# Side-chain swaps in a nanobody against 2-(R)-hydroxypropyl-CoM dehydrogenase

Target, from bacterial 2-(R)-hydroxypropyl-CoM dehydrogenase: MLESQGRVAMVSGASRGIGRAVVERLLESGFTVSAGMRSPDALPEHPRLSRHRYDAEDLASAEGWVAGTLARHGRLDGLVNAAGINPMAGLHDADETALDALWRVNVKGPARLIRLAWPHLVAAGHGRVVNLSSLSGKRVKNANLGYAMSKFAVVALTHEVRREGWEQGIRATAVCPSFVNTDMTGHVTSWPREKMTQPADLARLIETCLLLPDEAVVAELLVNCRLEDLF

Starting nanobody: QWQLVESGGGLVQAGGSLRLSCTASGFSFSDSLLGWYRQTAGNEREWVAFIYLSGFEFYADSVKGRFTISRDNAKNTVYLQMNSLKPEDTAVYYCAAFDFIETRRFHWGQGTPVTVSS

A model of the two together, with the target as the first chain:
């Protein structure tokens, strides 16, 4: 296992849900954390936490966040792309606005952050990228085609990061959960919240992916709170 | 095939200025992240400034407002204008380039010493 102390991790979507749970877990384990969120005041202060505005649709905010991380902490060891949206975008919808937003936020946002972070992850020597996909990135089951398409693209992005970064010490994991007990699933009534994956448990798995040695990479981490035939 | 050569270092009094230059030979200068690192004796290299392909510049907090990075793709040259120099700026300064296209790695210069006297 890599040593957590002295490592700097960027975490998007940090104000709530999975991203917030990751921030909290990494701080507990000794990481320095650079948290990106639309409203930076959402997290309490911590000696090893910096808070930055990040909007996945705003290139300047992504540039500013990477620059702020390096200015404050001097290095960048990990990037967790946890920001995402889930509007309905069905196959028969004439209004393509939701589909466009899914692409910009769920796919282009992470790709842009990875590109900006890339030289710094290389310089760190053991760069780690974790992209939050979904089981919707592995199979089509739910009635939201646009979300599934965006999450399949995130899996593809993650594999390209693995391929291009391998010789430079970068490892990357696509984390593909089913239901996670967050505000994003707040209206789900078909599955009890106590039987959903808890954000804290997923955060422990993500921490592990960030700390695994170069020889023990997890390419895809499939996490299901219920039995499916293939997962 | 990548070669980076720094120049412009030397001795300067506190409050003074120096301009570092780094000339590159190699395939993908215009497609590279360019930057400067510095190193004091017994310490790891620390980054000072970067300039992205897009022209976006960013700086370490310790030099922000005093140092300016720029690039001239026609001359394959990156510059570091260092103003209001302090004794703690004393270091060996290294030019760095990260090639996104061909080698996909950092390339380093040999370093140019800068000494700021009080």
């Amino acid at each position: 296992m890599l040593e957590s102390q002295g490592r700097v991790a960027m975490v998007s979507g940090a104000s709530r849900g999975i991203g917030r749970a990751v921030v909290e877990r990494l701080l507990e384990s000794g990481f320095t954390v650079s948290a990106g969120m639309r409203s930076p005041d959402a997290l309490p202060e911590h000696p090893r936490l910096s808070r930055h505005r990040y909007d996945a649709e705003d290139l300047a905010s992504a540039e500013g966040w990477v620059a702020g991380t390096l200015a404050r902490h001097g290095r960048l060891d990990g990037l967790v792309n946890a920001a995402g949206i889930n509007p309905m975008a069905g196959l028969h919808d004439a209004d393509e606005t939701a589909l466009d937003a899914l692409w910009r936020v769920n796919v282009k946002g992470p790709a842009r952050l990875i590109r900006l972070a890339w030289p710094h992850l290389v310089a760190a020597g053991h760069g780690r990228v974790v992209n939050l996909s979904s089981l919707s990135g592995k199979r089509v089951k739910n009635a939201n085609l646009g979300y599934a398409m965006s999450k399949f693209a995130v899996v593809a992005l993650t594999h390209e990061v693995r391929r291009e970064g391998w010789e430079q010490g970068i490892r990357a994991t696509a984390v593909c959960p089913s239901f996670v007990n967050t505000d994003m699933t707040g209206h789900v009534t078909s599955w009890p919240r106590e039987k959903m994956t808890q954000p804290a448990d997923l955060a422990r798995l993500i921490e592990t992916c960030l700390l695994l040695p170069d020889e023990a990479v997890v390419a895809e981490l499939l996490v299901n709170c219920r039995l499916e035939d293939l997962f | 095939q990548w070669q980076l050569v720094e120049s412009g270092g030397g001795l300067v009094q506190a409050g003074g200025s120096l301009r570092l230059s780094c000339t590159a030979s190699g395939f993908s200068f215009s497609d590279s992240l360019l930057g400067w690192y510095r190193q004091t004796a017994g310490n790891e290299r620390e980054w000072v400034a970067f300039i992205y392909l897009s022209g976006f510049e960013f700086y370490a907090d310790s030099v922000k407002g005093r140092f300016t990075i720029s690039r001239d793709n026609a001359k394959n040259t990156v510059y570091l204008q260092m103003n209001s120099l302090k004794p703690e700026d004393t270091a060996v300064y290294y030019c760095a380039a990260f090639d996104f296209i061909e080698t996909r790695r950092f390339h380093w210069g040999q370093g140019t010493p800068v000494t700021v006297s009080s």

The site is mostly helical, formed by target residues within Glu63 to Gly74 and Arg115 to Ala123, along with Glu164 and Gln168. The binder meets it largely through aromatic side chains in its CDR2 and CDR3 loops. Numbering is sequential along each chain and follows no antibody scheme.

All structures and binding effects here are computed, not measured. Each design alters the current lead, the best binder so far, and is compared with it.

## Design 1: phenylalanines 50 and 56 to methionine

Swapping phenylalanines 50 and 56 to methionine gives a predicted loss in affinity. In the current lead, Phe50 rests on target His120, and Phe56 on target Glu63 and Ala67. The variant cannot be placed reliably, and this design alone cannot assign the loss to either swap.

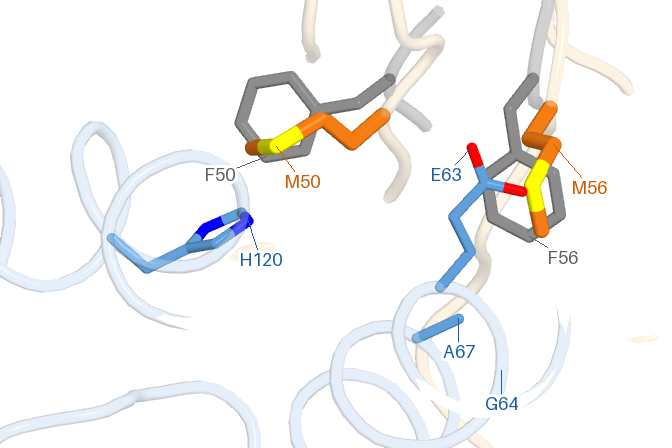
Phenylalanines 50 and 56 to methionine, with old side chains gray, new ones orange, and target Glu63, Gly64, Ala67 and His120 blue. Each close-up shows one of several predicted models, with close polar atoms joined by dashes; a bond that most other predictions lack is treated as absent in the text.

## Design 2: phenylalanine 98 to isoleucine

One would expect phenylalanine 98 to isoleucine to weaken binding. The CDR3 ring covers a nonpolar patch of target Trp118, Pro119 and Val122. A smaller, branched side chain may not span it, although no dependable structure is available to check.

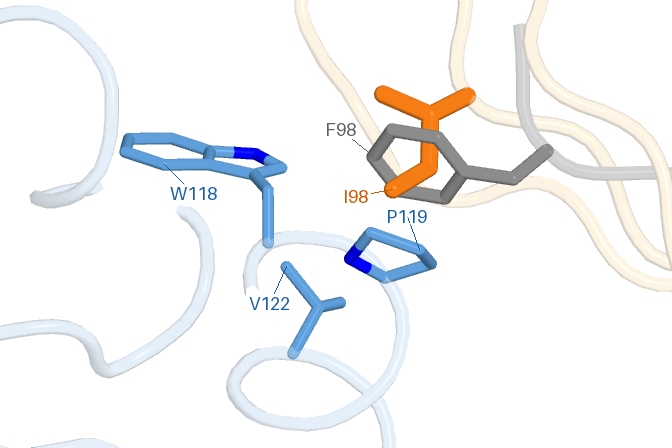
Phenylalanine 98 to isoleucine, with target Trp118, Pro119 and Val122.

## Design 3: phenylalanine 50 to serine

With phenylalanine 50 swapped to serine, the binder is predicted to hold about as strongly, and the current lead stays. Serine gives up the contact with target His120, which suggests that this packing contributes little.

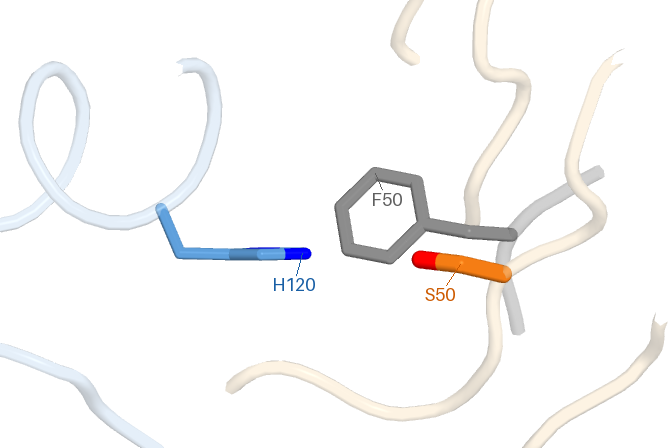
Phenylalanine 50 to serine, with target His120.

## Design 4: tyrosine 52 to asparagine

Here tyrosine 52 to asparagine is examined, and modelled binding is diminished. The CDR2 tyrosine lies against target Leu116 and hydrogen-bonds to its backbone and to target His120. Asparagine is polar but probably too short to do the same; its placement is uncertain.

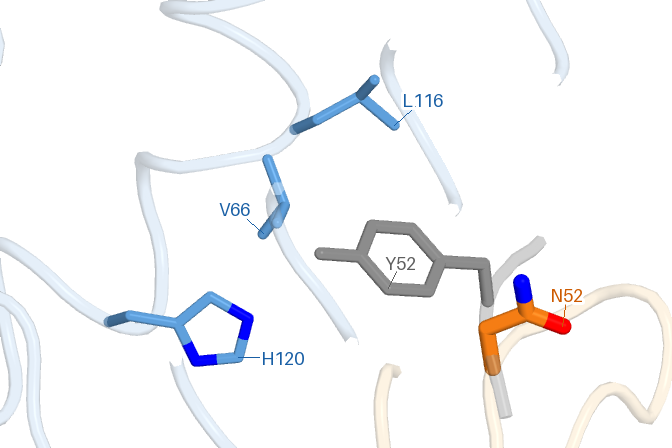
Tyrosine 52 to asparagine, with target Val66, Leu116 and His120.

## Design 5: phenylalanine 106 to asparagine

Once phenylalanine 106 is swapped to asparagine, binding is expected to decrease. The CDR3 ring sits on target Pro119 and Ala123, whose nonpolar side chains presumably offer an amide little. The variant has no trustworthy modelled position.

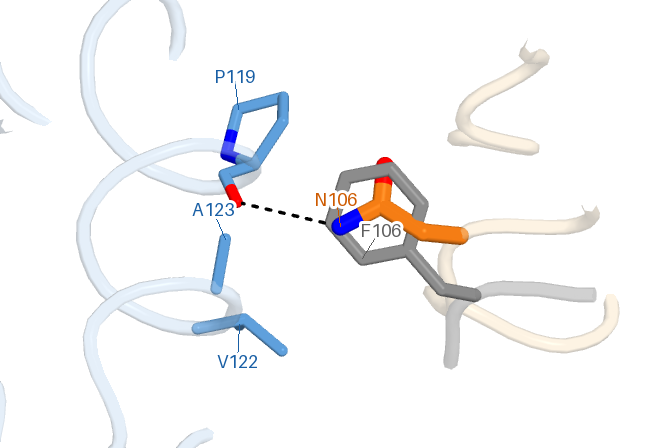
Phenylalanine 106 to asparagine, with target Pro119, Val122 and Ala123.

## Design 6: phenylalanine 56 to methionine

The prediction for phenylalanine 56 to methionine alone is a loss in affinity. The new contacts are unresolved, but a flexible chain may cover target Glu63 and Ala67 less well than a flat ring. This swap could account for the outcome of design 1.

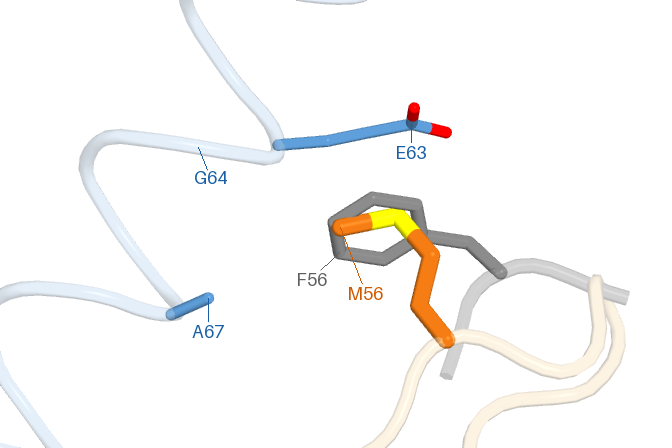
Phenylalanine 56 to methionine, with target Glu63, Gly64 and Ala67.

## Design 7: tyrosine 52 to phenylalanine

One would expect the tyrosine 52 to phenylalanine variant to bind more weakly. No reliable complex emerges, but only the hydroxyl is removed, implying that its hydrogen bonds to target Leu116 and His120 matter.

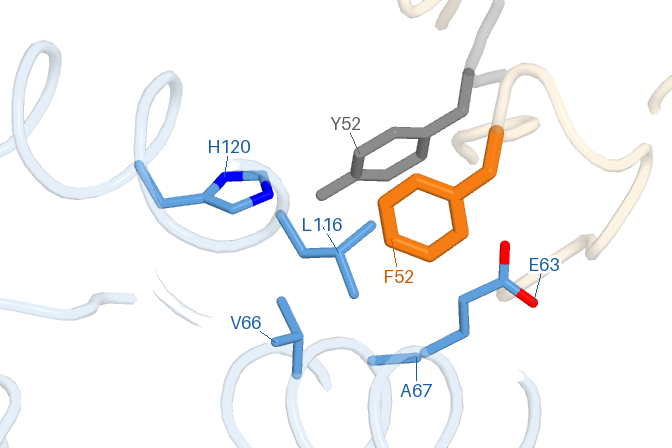
Tyrosine 52 to phenylalanine, with target Glu63, Val66, Ala67, Leu116 and His120.

## Design 8: phenylalanine 106 to tryptophan

With phenylalanine 106 swapped to tryptophan, the binder is predicted to hold far more strongly and becomes the current lead. Tryptophan loses contact with target Ala123 but stays on target Pro119 and hydrogen-bonds to its backbone. The indole NH, a donor that phenylalanine lacks, plausibly explains the gain.

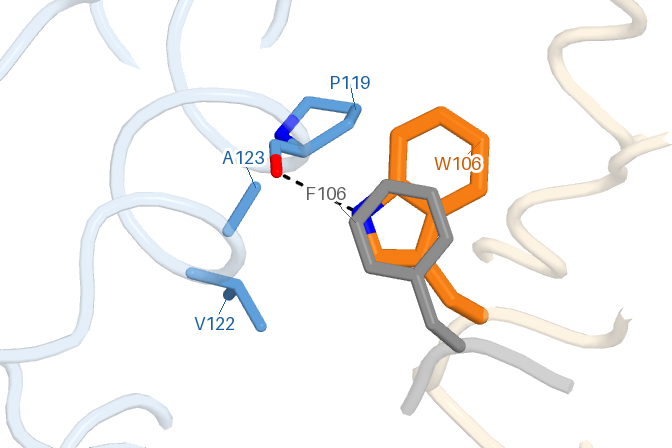
Phenylalanine 106 to tryptophan, with target Pro119, Val122 and Ala123.

## Design 9: phenylalanine 100 to tyrosine

Here phenylalanine 100 to tyrosine is examined. Modelled binding is enhanced, and the swap is kept. The CDR3 ring still meets target Pro119 and now also lies against target Arg115, hydrogen-bonding to its backbone, so the added hydroxyl probably anchors it. Binder Phe50 also gains contact with target Leu70.

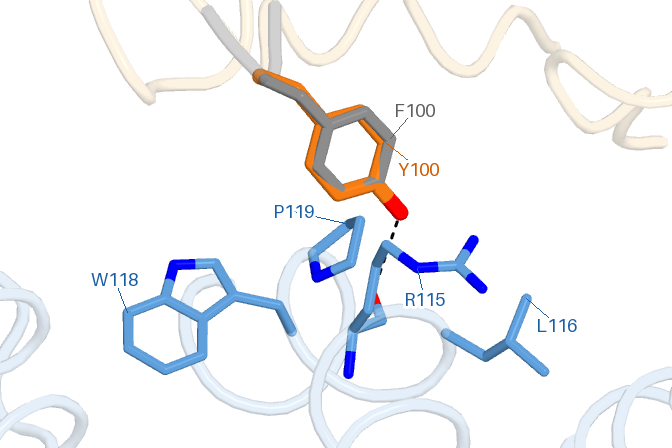
Phenylalanine 100 to tyrosine, with target Arg115, Leu116, Trp118 and Pro119.

## Design 10: tyrosine 59 to valine

Once tyrosine 59 is swapped to valine, binding is expected to increase, and the swap is carried forward. The CDR2 tyrosine only grazes target Ala71, and valine makes no lasting contact, so the contacts do not explain the gain.

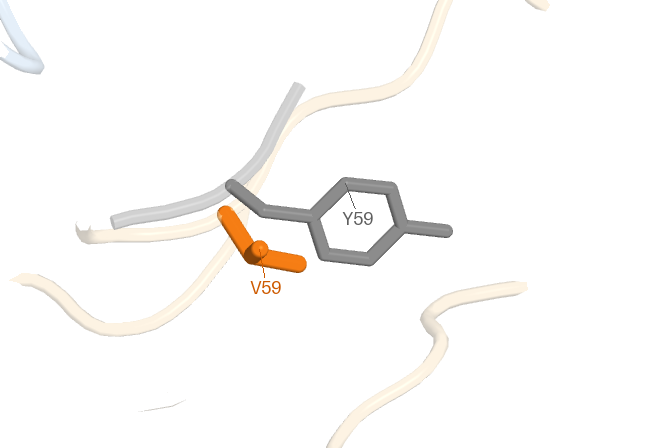
Tyrosine 59 to valine, with no target residue near enough to draw.

## Design 11: tyrosine 100 to tryptophan

The prediction for tyrosine 100 to tryptophan is a large loss in affinity. Tryptophan retains packing against target Arg115 and Pro119 and adds target Trp118, while binder Trp106 reaches target Ala123. However, the hydrogen bond to the Arg115 backbone disappears, and the extra packing apparently cannot compensate.

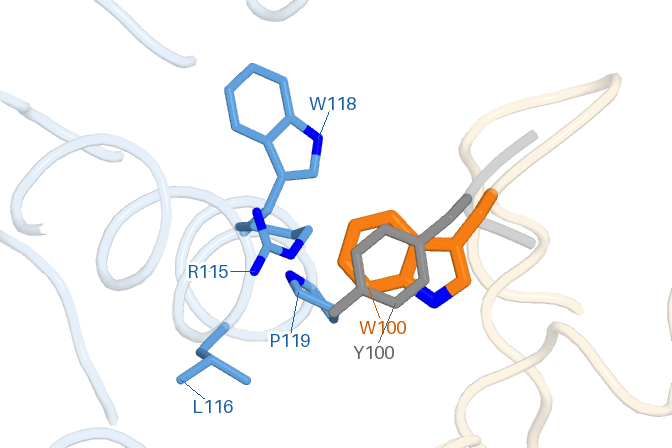
Tyrosine 100 to tryptophan, with target Arg115, Leu116, Trp118 and Pro119.

## Design 12: glutamate 57 to alanine and isoleucine 101 to lysine

One would expect glutamate 57 to alanine with isoleucine 101 to lysine to tighten binding, and both enter the current lead. Neither position, in CDR2 and CDR3 respectively, touches the target consistently before or after. The more positive net charge might help, but the contacts offer no explanation, and neither swap can be credited alone.

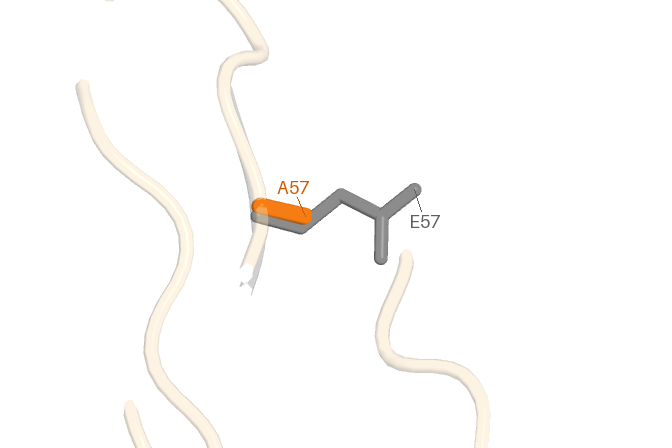
Glutamate 57 to alanine, with no target residue near enough to draw.

## Design 13: phenylalanine 56 to lysine and phenylalanine 58 to leucine

With phenylalanine 56 swapped to lysine and phenylalanine 58 to leucine, the binder is predicted to hold far less strongly. Lys56 leaves target Glu63 and only brushes target Ala67; Leu58 keeps Ala67 but loses target Leu70. Binder Tyr52 also loses its packing and hydrogen bond with target Leu116, and binder Ser54 its hydrogen bond to Glu63. Together the swaps appear to unsettle CDR2.

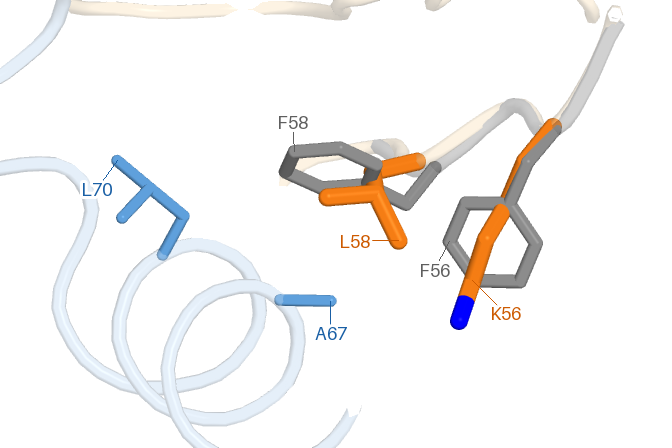
Phenylalanine 56 to lysine and phenylalanine 58 to leucine, with the old binder overlaid on the new pose beside target Ala67 and Leu70.

## Design 14: tyrosine 52 to threonine

Here tyrosine 52 to threonine is examined, and modelled binding is diminished. Threonine merely skims target Glu63, its hydroxyl presumably unable to reach target Leu116 and His120. New contact between binder Trp106 and target Val122 does not make up the difference.

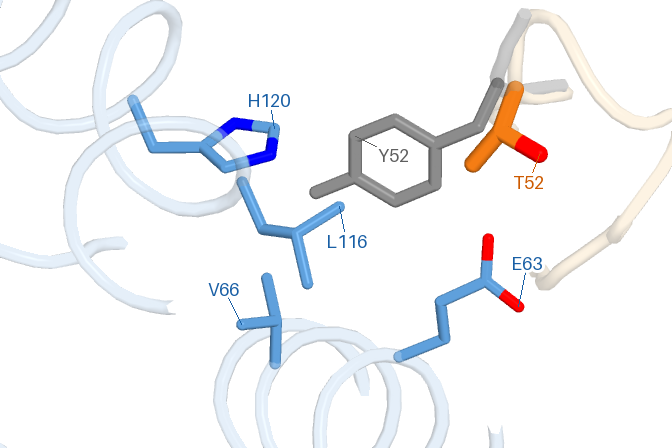
Tyrosine 52 to threonine, with target Glu63, Val66, Leu116 and His120.

## Design 15: tyrosine 52 to tryptophan

Once tyrosine 52 is swapped to tryptophan, binding is expected to decrease sharply. The indole lies against target Glu63, Val66 and Leu116, but the hydrogen bonds to target Leu116 and His120 are gone. Its donor is probably misplaced, and its bulk may add a further cost.

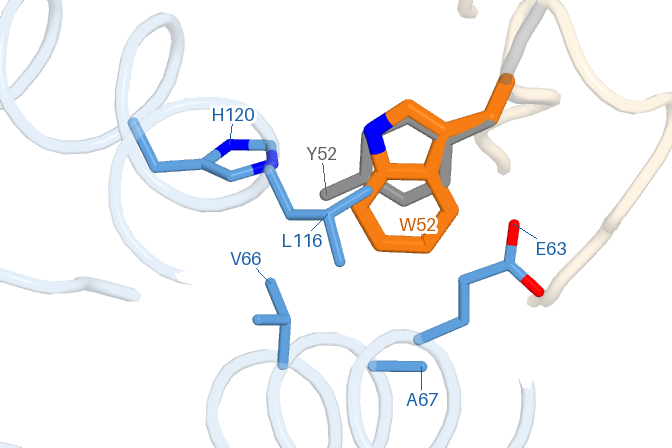
Tyrosine 52 to tryptophan, with target Glu63, Val66, Ala67, Leu116 and His120.

## Design 16: tyrosine 100 to proline

The prediction for tyrosine 100 to proline is a loss in affinity. Proline forfeits the packing against target Arg115 and Pro119, along with the backbone hydrogen bond. Binder Arg104 now touches target Glu164 without its former salt bridge, perhaps because proline reshapes CDR3.

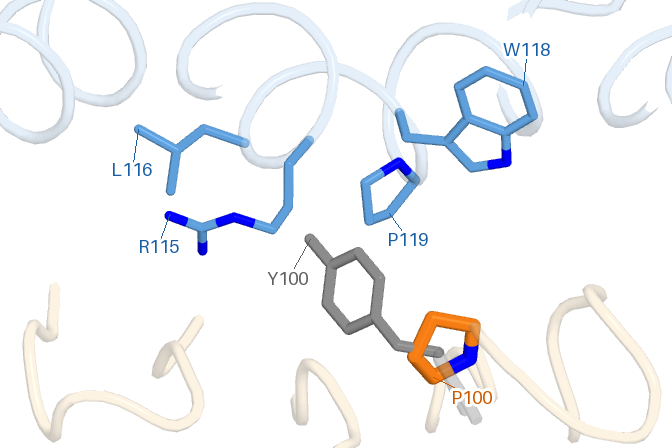
Tyrosine 100 to proline, with target Arg115, Leu116, Trp118 and Pro119.

## Design 17: tyrosine 52 to phenylalanine

One would expect tyrosine 52 to phenylalanine, now made in the updated lead, to weaken binding. The ring contacts target Glu63, Val66 and Leu116 without tyrosine's hydrogen bonds, and binder Phe56 slips off target Ala67. As in design 7, the hydroxyl appears important.

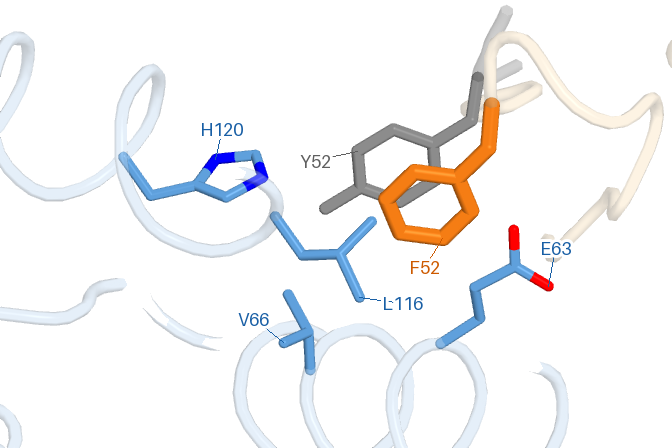
Tyrosine 52 to phenylalanine, with target Glu63, Val66, Leu116 and His120.

## The resulting binder and what the predictions favor

Design 12 is the best overall, with far stronger predicted binding than the start. It carries glutamate 57 to alanine, tyrosine 59 to valine, phenylalanine 100 to tyrosine, isoleucine 101 to lysine and phenylalanine 106 to tryptophan.

Final nanobody: QWQLVESGGGLVQAGGSLRLSCTASGFSFSDSLLGWYRQTAGNEREWVAFIYLSGFAFVADSVKGRFTISRDNAKNTVYLQMNSLKPEDTAVYYCAAFDYKETRRWHWGQGTPVTVSS

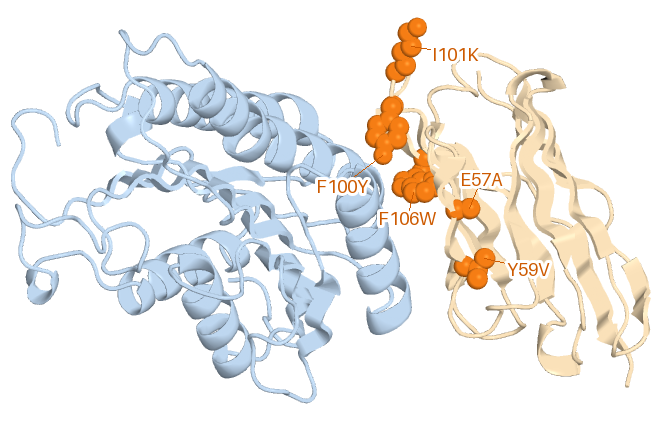
The final complex, with the target pale blue, the binder pale orange and side chains that differ from the start as orange spheres.

The predictions favor aromatic side chains that lie on the target's helices while hydrogen-bonding to their backbone: binder Tyr52 at target Leu116, binder Tyr100 at target Arg115, and binder Trp106 at target Pro119. Around these, they favor phenylalanine at binder positions 56 and 98, and possibly 58, which is changed only alongside 56. Binder Ser54 and Arg104 supply polar contacts to target Glu63 and Glu164, respectively, though neither is varied.

Binder position 50 tolerates serine in the starting design, while Val59 and the Ala57 and Lys101 pair are favored without steady target contact. The swaps to avoid, by these predictions, are those that remove the ring at 52, 56, 98, 100 or 106, drop the hydroxyl at 52 or 100, or trade either of those tyrosines for the greater bulk of tryptophan.